The target is a class I SAM-dependent methyltransferase from an unclassified Mesorhizobium, and the chain shown may be one domain of it.

Target sequence: MIAPSREERSHDRRRQDRRCRNPLYPVPGDVGHLSQGFGQQNYLFHREAYATLRQLLQNQRAGFTFLDVACGDASFSAAALAGLPIDRYIGIDLSQTALDEAAANIAGLSCAAELRRGDFVEWLRACEEPVDVAWIGLSLHHLPFDRKLEVMRQLRRLAGLSGTLLIYENTCRMGESRAGWMKRWGRQRKVFSALNSLEWLLLTTHVNSMDHPETASSWRKLGHLAGFREVREHYRCPSNLFRLFSFKA

Starting binder, a 66-residue minibinder: NLEDYFEEFIFPAKLFIELFKRLVKNPDKGGSSEDTERLIEALEIAFKTIVKSLKRFIKSIKEEIR

Backbone model:
Amino acid sequence: MIAPSREERSHDRRRQDRRCRNPLYPVPGDVGHLSQGFGQQNYLFHREAYATLRQLLQNQRAGFTFLDVACGDASFSAAALAGLPIDRYIGIDLSQTALDEAAANIAGLSCAAELRRGDFVEWLRACEEPVDVAWIGLSLHHLPFDRKLEVMRQLRRLAGLSGTLLIYENTCRMGESRAGWMKRWGRQRKVFSALNSLEWLLLTTHVNSMDHPETASSWRKLGHLAGFREVREHYRCPSNLFRLFSFKA
Amino acid sequence: NLEDYFEEFIFPAKLFIELFKRLVKNPDKGGSSEDTERLIEALEIAFKTIVKSLKRFIKSIKEEIR
């Protein structure tokens, strides 16, 4: 078995960056650029979601391993983990630029840290490292149901006997059509006050075209099909567009 | 129901029209080539969504007739 050379890994990284139009990461219409300020403006209720994450993590045993899937710049994760008895942080993201920022943001954690560039769908298939907590926020919605299930099965495998998967995602109301869901998104126009009309149009085009929300019952079904025994809702944002679920082995 | 499928078609059609209007009105303003590229990409995505939604609507009509 021959490991790829440093040049081959570098070439594969560049080619993957140019060729991959993965709906999990850089998207047409530069929505990724628009989303840089969403956390600071709290448009997607990151502050509340990560406060909930921190509360849930405080119940973890000392020395836990945390997997940050589609970690971005890890700024919110680093804040949520600050001062907790974490032993190992693993972050994966498609964007090297984001990972460069993540390195700075997680530097204050007193733990072993690993940052990996790549498509998390492919990375999870190959990963054999067990984890105590896996977190994935606002990334699974780019996958249709069957692809979400595939990813969640891999996360279930990594969780072992006692691990927990935490997901923060777009969630539809029961019986809500896609048109109804888009109308609820549209009602947030005035909340997204830093976006001009072009930016709003690009964002809503992306959401309508690329995002695959689930109902709460469909999230529970995904959890059970993936092999998790307990699924609980811990947070529901004020617009009811996003919810945080735990999935326990 | 057919009304829900129709609404799923009409929404991306409205987005397409707005994207197209922006592209037509200001095609060659200097310093905006990146915005133009973003508009073209969004227009293509909206078009693909329109086609997909319309196919679902037509399929639903065919099933209703059956």
């Amino acid at each position: 078995m021959i490991a790829p050379s440093r040049e081959e890994r570098s070439h594969d990284r560049r080619r993957q960056d140019r060729r991959c139009r993965n709906p999990l990461y850089p998207v047409p219409g530069d929505v990724g650029h628009l989303s840089q300020g969403f956390g600071q403006q709290n448009y997607l209720f990151h502050r509340e979601a990560y406060a909930t994450l921190r509360q849930l993590l405080q119940n973890q045993r000392a020395g836990f391993t945390f997997l940050d899937v589609a970690c971005g710049d890890a700024s919110f994760s680093a804040a949520a983990l600050a001062g907790l008895p974490i032993d190992r942080y693993i972050g994966i993201d498609l964007s090297q630029t984001a990972l460069d920022e993540a390195a700075a943001n997680i530097a204050g954690l007193s733990c072993a840290a690993e940052l990996r560039r790549g498509d998390f769908v492919e990375w999870l298939r190959a990963c054999e490292e067990p984890v105590d907590v896996a977190w994935i926020g606002l990334s699974l919605h780019h996958l249709p149901f069957d692809r979400k299930l595939e990813v969640m099965r891999q996360l279930r495998r990594l969780a072992g006997l006692s691990g927990t998967l935490l997901i923060y995602e777009n969630t539809c109301r029961m019986g809500e059509s896609r048109a109804g869901w888009m109308k609820r998104w549209g009602r947030q126009r005035k909340v997204f006050s830093a976006l001009n009309s072009l930016e709003w149009l690009l964002l809503t085009t992306h959401v309508n075209s690329m995002d695959h929300p689930e109902t709460a019952s469909s999230w529970r079904k995904l959890g059970h099909l993936a092999g998790f025994r307990e699924v609980r809702e811990h947070y529901r944002c004020p617009s009811n567009l996003f919810r945080l679920f735990s999935f326990k082995a | 129901n057919l009304e829900d499928y129709f609404e799923e078609f009409i929404f991306p059609a409205k987005l397409f029209i707005e994207l197209f209007k922006r592209l037509v009105k200001n095609p060659d303003k200097g310093g905006s080539s990146e915005d133009t590229e973003r508009l073209i990409e969004a227009l293509e995505i909206a078009f693909k969504t329109i086609v997909k939604s319309l196919k679902r609507f037509i399929k639903s009509i065919k099933e209703e007739i059956r």

Every structure and every binding outcome below is computed, not measured, and any of them could be mistaken.

## Trial 1: F11M + L19F

Both substitutions fall on helix 1 of the binder. In the starting design, binder F11 packs against M182 and N208 of the target, and binder L19 rests on target L201. The trial shortens one aromatic side chain to methionine and turns a leucine into a phenylalanine.

Consequence of F11M + L19F: greatly weakened binding, by prediction. The model no longer places the binder with confidence, so there are no new contacts to read. Both replacements are still hydrophobic, so the lost contacts alone don't explain the size of the drop, and the pair can't be separated here. The starting design stays the best design so far.

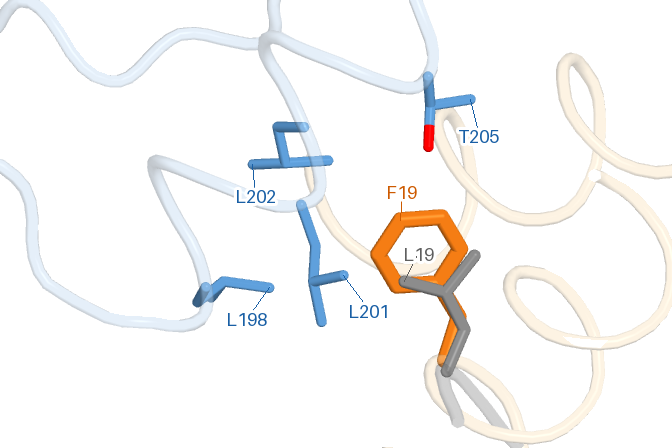
Close-up of L19F near target residues L198, L201, L202 and T205, with the old side chain in gray, the new one in orange and the target's residues in blue. Each close-up shows one of several predicted models, with close polar atoms joined by dashes; only those that persist from model to model count as bonds in the text.

## Trial 2: P12I + L39H

Binder P12, on helix 1, only grazes target N208. Binder L39, on helix 2, packs against target L198. One substitution swaps proline for isoleucine, and the other swaps a greasy leucine for a polar histidine.

What is modeled in this case is P12I + L39H, and it appears to impair binding to the target severely. No reliable placement comes out of the prediction. A likely contributor is the histidine, since a polar ring is a poor match for a leucine, but P12I may share the blame. The best design so far is unchanged.

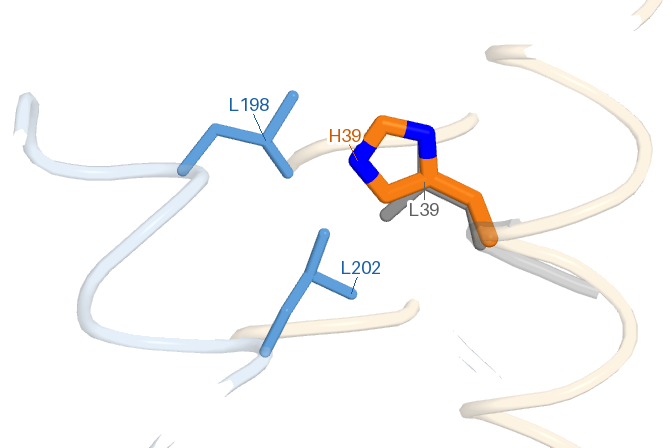
Close-up of L39H, laid onto the earlier design's pose, with target residues L198 and L202.

## Trial 3: F11R

This substitution stands alone. Binder F11 is the helix 1 residue that packs on target M182 and N208, and arginine replaces its aromatic ring with a long, positively charged chain.

Were the binder to take on F11R, the predicted result would be a large loss of binding. The binder's position becomes uncertain, so no replacement contacts can be listed. The probable reason is charge: arginine gives up a hydrophobic contact with M182 in a stretch of target that already carries the positive residues R178 and K183. The starting design is kept.

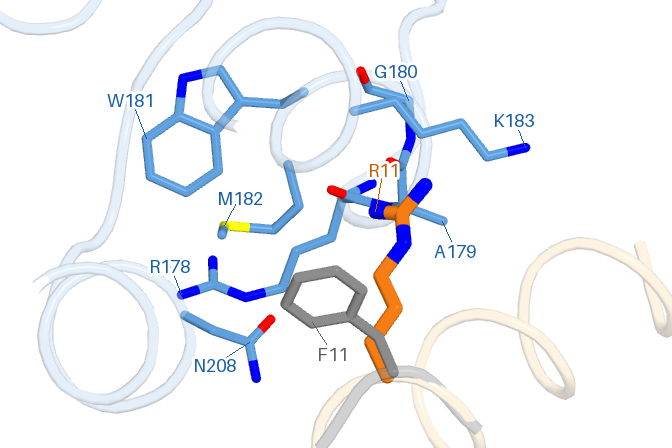
Close-up of F11R, laid onto the earlier design's pose, with target residues including R178, M182, K183 and N208.

## Trial 4: A42D

Binder A42 sits on helix 2, where its small side chain lightly brushes target L202 and T205. Aspartate is somewhat larger and brings a negative charge.

Consequence of A42D: greatly weakened binding, as the model sees it. Again the complex can't be placed with any certainty. Burying a charge beside a leucine is costly, which probably explains much of the loss. A position with little contact of its own can still be sensitive to what is put there. The best design so far does not change.

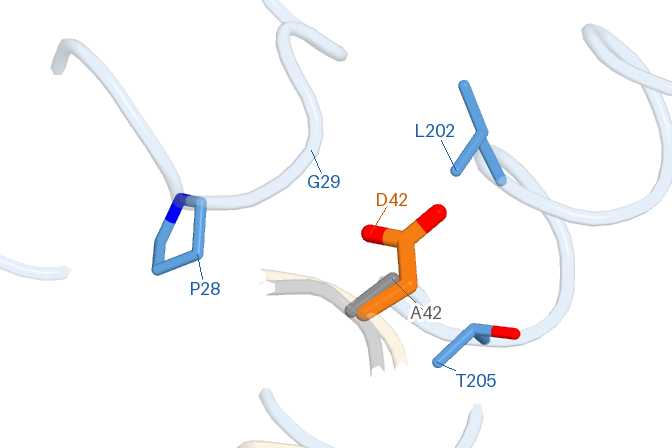
Close-up of A42D, laid onto the earlier design's pose, with target residues P28, G29, L202 and T205.

## Trial 5: F11K + A42Y

Two positions already met are changed together. Binder F11 packs on target M182 and N208, while binder A42 just reaches target L202 and T205. Lysine puts a positive charge at 11, and tyrosine puts a bulky ring at 42.

What is modeled in this case is F11K + A42Y, and it appears to impair binding to the target by a wide margin. The predicted pose is too uncertain to yield contacts. Lysine's charge is a poor replacement for a hydrophobic ring, and tyrosine may simply be too large for the space alanine filled, but the trial can't divide the loss between them. The starting design remains in place.

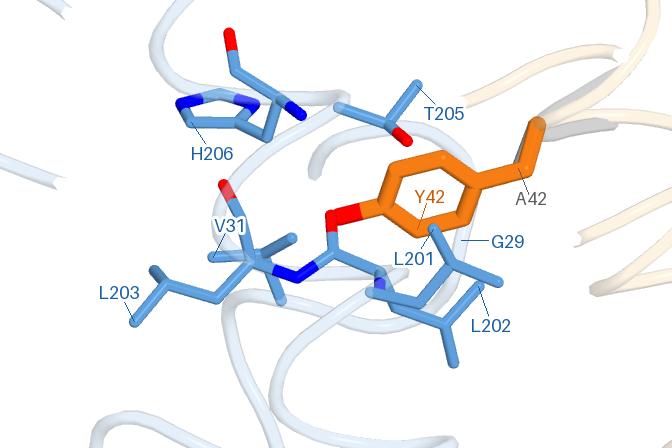
Close-up of A42Y, laid onto the earlier design's pose, with target residues including L202, T205 and H206.

## Trial 6: L19M + D35P

Binder L19, on helix 1, packs on target L201. Binder D35, on helix 2, packs on target L198. Methionine is a fairly conservative swap for leucine, whereas proline is a drastic one for a helical residue.

Were the binder to take on L19M + D35P, the predicted result would be a severe loss of binding, with no dependable pose. Proline tends to disturb helices, so D35P is a reasonable suspect, though L19M is not cleared. The best design so far stands.

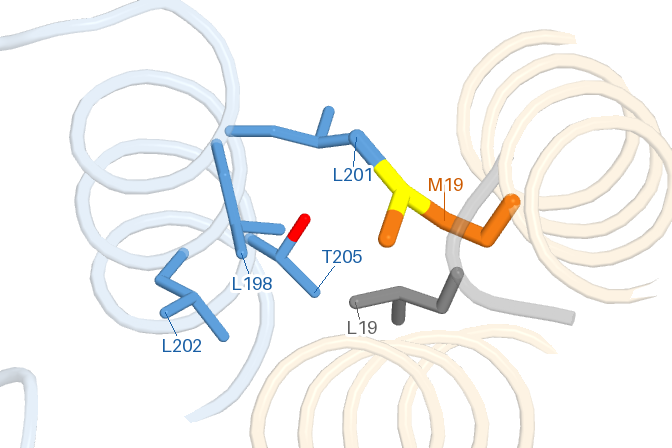
Close-up of L19M with target residues L198, L201, L202 and T205.

## Trial 7: R22Y + E41S

Binder R22, on helix 1, hydrogen-bonds to target S197 and also packs on S197 and L198. Binder E41, on helix 2, makes only slight contact with target P28 and G29. The trial trades a charged chain for an aromatic one and a glutamate for a small serine.

Consequence of R22Y + E41S: strengthened binding, according to the prediction. Y22 now packs on L198 and gives up S197, while S41 has no lasting contact. Elsewhere, binder T49 loses its packing on target S209. The gain may come from tyrosine's ring suiting a leucine better than arginine's charge does, but E41S came along and could also matter. Both substitutions are carried forward in the new best design so far.

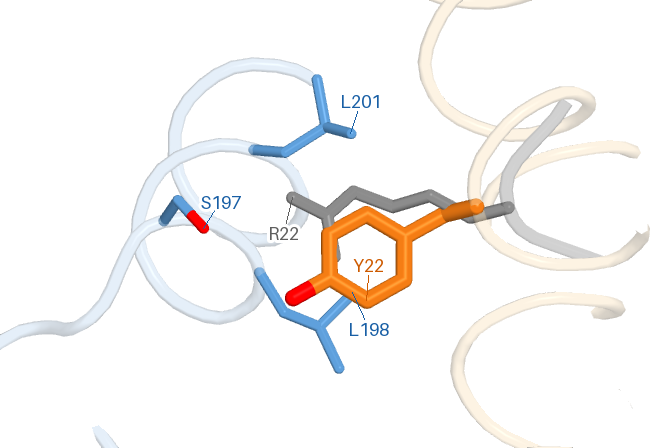
Close-up of R22Y with target residues S197, L198 and L201.

## Trial 8: E34Q

Binder E34, near the start of helix 2, lightly touches target R14. Glutamine keeps nearly the same size but removes the negative charge.

What is modeled in this case is E34Q, and it appears to leave binding to the target about the same. Q34 makes no steady contact with the target. The original touch was slight, so losing it probably costs little, even though the charges were opposite. E34 is retained, and the best design so far is still the one carrying Y22 and S41.

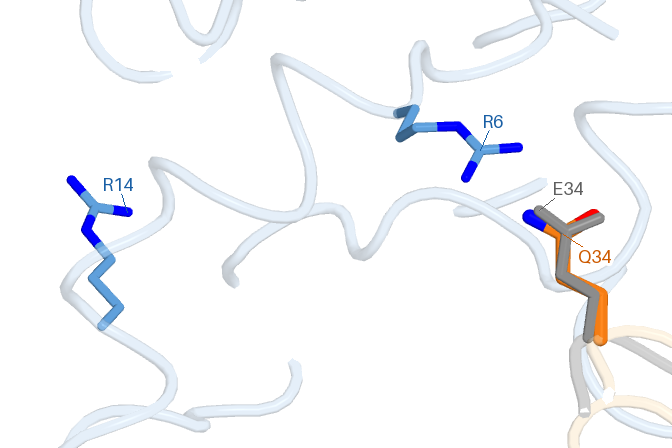
Close-up of E34Q with target residues R6 and R14.

## Trial 9: L39R

Binder L39 returns, this time by itself. It packs on target L198 from helix 2, and arginine would put a long charged chain there.

Were the binder to take on L39R, the predicted result would be a heavy loss of binding, and the model cannot settle on a pose. The likely cause is polarity: a charged side chain is a poor partner for L198. Because the substitution is alone, the loss belongs to position 39. The best design so far is unchanged.

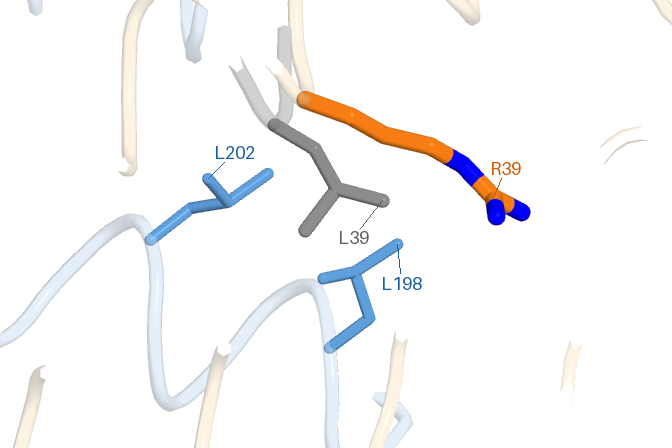
Close-up of L39R with target residues L198 and L202.

## Trial 10: E18F

Binder E18, on helix 1, lies against target L201. Phenylalanine removes its charge and adds an aromatic ring.

Consequence of E18F: much weakened binding, in the model's estimate. No trustworthy arrangement of the complex emerges. This is a useful caution, because a hydrophobic ring beside a leucine looks sensible on paper. The contacts don't explain the failure. E18 stays.

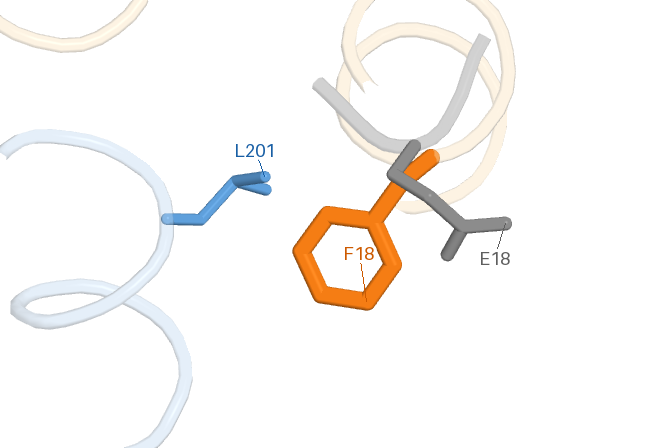
Close-up of E18F, laid onto the earlier design's pose, with target residue L201.

## Trial 11: F11I

Position 11 is tried again on its own. Binder F11 packs on target M182 and N208, and isoleucine is smaller and not aromatic, but still hydrophobic.

What is modeled in this case is F11I, and it appears to enhance binding to the target. I11 packs on A179 and M182, giving up N208. Binder I45 gains a contact with target P28, while binder L15 loses one with T205. Isoleucine probably works because it stays greasy against M182 while taking up less room than phenylalanine. I11 joins the best design so far.

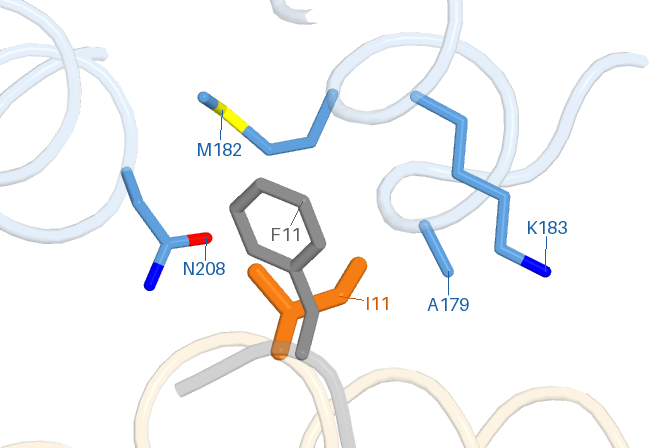
Close-up of F11I with target residues A179, M182, K183 and N208.

## Trial 12: L15E + T49A

Binder L15, on helix 1, packs on target T204 and N208. Binder T49, on helix 2, hydrogen-bonds to target S209. Glutamate brings a charge to the first site, and alanine takes the hydroxyl away from the second.

Were the binder to take on L15E + T49A, the predicted result would be a large loss of binding, with the pose no longer clear. Alanine's side chain cannot form a hydrogen bond, and glutamate is a poor substitute for a packed leucine, so either change could contribute. Neither is isolated. The best design so far holds.

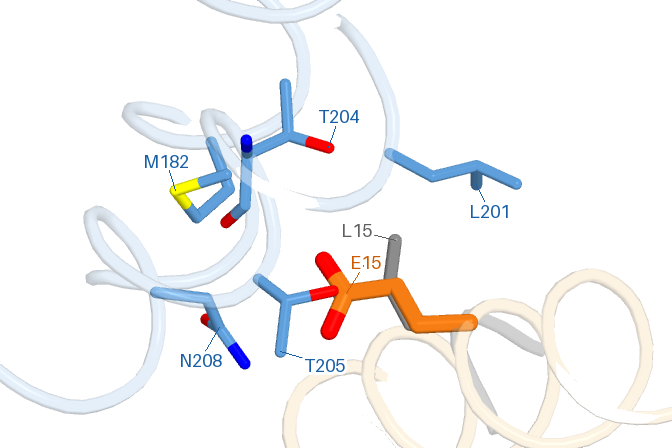
Close-up of L15E with target residues including M182, T204, T205 and N208.

## Trial 13: L39I + T49R

Both substitutions are on helix 2. In the current design, binder L39 only skims target L198 and L202, and binder T49 hydrogen-bonds to target S209. Isoleucine reshapes the first side chain, and arginine greatly lengthens the second.

Consequence of L39I + T49R: strengthened binding, by prediction. I39 packs on L198. R49 hydrogen-bonds to the backbone of N208 and S209 and packs on S209, although it sits near the like charge of target R178. Binder I45 adds contacts with target G29, T205 and S209, while binder L15 loses T204. Arginine's extra hydrogen bonding probably helps, but the two substitutions can't be credited separately. Both are carried forward.

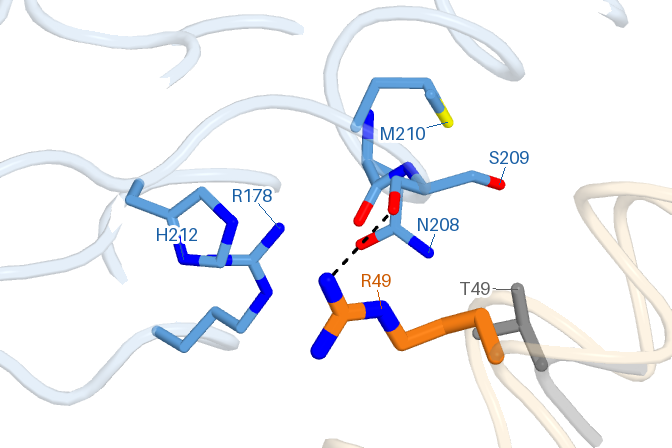
Close-up of T49R with target residues including R178, N208 and S209.

## Trial 14: D28S + A46I

Binder D28 lies in the loop between the helices and has no steady contact with the target. Binder A46, on helix 2, brushes target T205 and S209. Serine removes a charge from the loop, and isoleucine adds bulk to the helix.

What is modeled in this case is D28S + A46I, and it appears to impair binding to the target. I46 does pack on T205, and binder L15 regains T204, but binder I45 loses G29. S28 still touches nothing steadily. On balance the contacts don't account for the decline. The best design so far keeps D28 and A46.

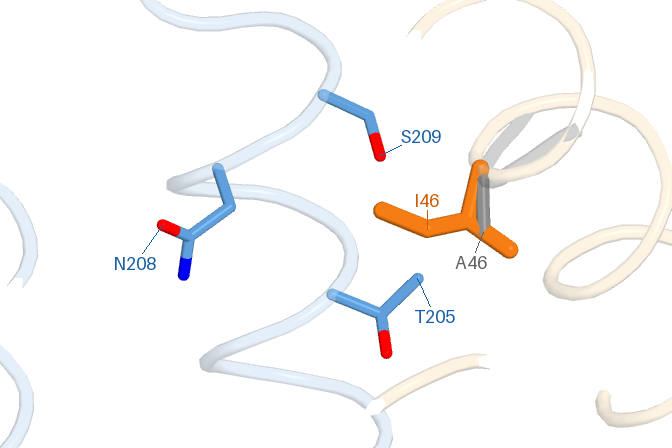
Close-up of A46I with target residues T205, N208 and S209.

## Trial 15: I39Y

Binder I39 packs on target L198. Tyrosine is larger, aromatic and carries a hydroxyl.

Were the binder to take on I39Y, the predicted result would be a loss of binding. Y39 packs on both L198 and L202, yet binder D35 loses its contact with L198 and binder R38 loses L202. The bulkier ring probably gains its contacts at its neighbors' expense. I39 is kept.

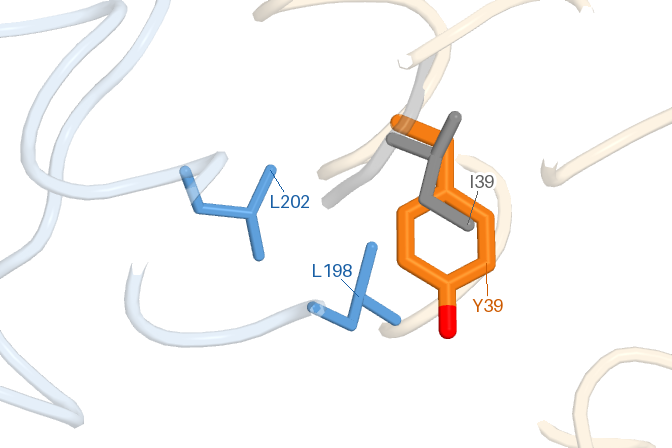
Close-up of I39Y with target residues L198 and L202.

## The best design overall

The best design is the one reached in trial 13. It carries F11I, R22Y, E41S, L39I and T49R, and is predicted to bind far better than the starting design.

Final binder: NLEDYFEEFIIPAKLFIELFKYLVKNPDKGGSSEDTERIISALEIAFKRIVKSLKRFIKSIKEEIR

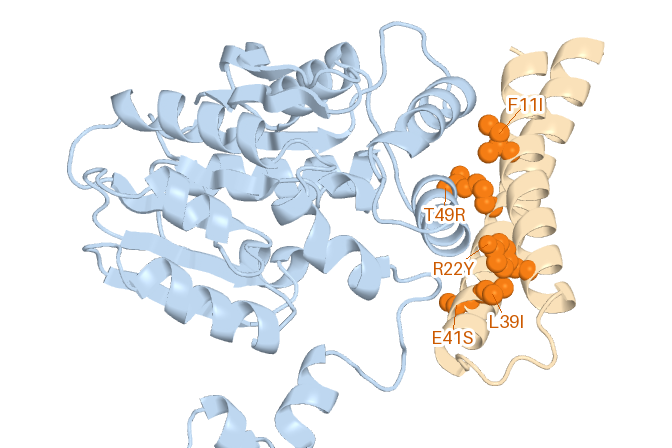
The whole final complex, with the target in pale blue, the binder in pale orange and the side chains that differ from the start as orange spheres.

## What this target wants from a binder

The predictions favor two helices that set hydrophobic side chains against the target's leucines and M182, with polar groups placed where they can hydrogen-bond.

On helix 1, position 11 wants a compact hydrophobic residue. Isoleucine improves on phenylalanine, and arginine alone is very costly; lysine and methionine fail only in company. Leucine is the safest choice at 15 and 19, though every replacement there was paired with another change. Position 22 favors tyrosine, which packs on target L198 and L201 in the final model, with the caveat that it arrived with E41S. Glutamate should stay at 18, for reasons the contacts don't reveal.

On helix 2, position 39 wants a modest aliphatic side chain facing L198. Arginine and tyrosine each hurt on their own, and histidine fails alongside P12I. Position 42 should stay small: aspartate alone is very damaging, and tyrosine fails in a pair. Arginine at 49 looks favorable for its hydrogen bonds to the backbone of N208 and S209, though it came with L39I. I45 was never varied, but it touches several target residues in the final model and is worth preserving.

What to avoid is charge against the leucines or M182, and bulk where a small residue already fits. Extra contacts are no guarantee either: A46I, tried with D28S, and I39Y both gain some and are still predicted to bind worse.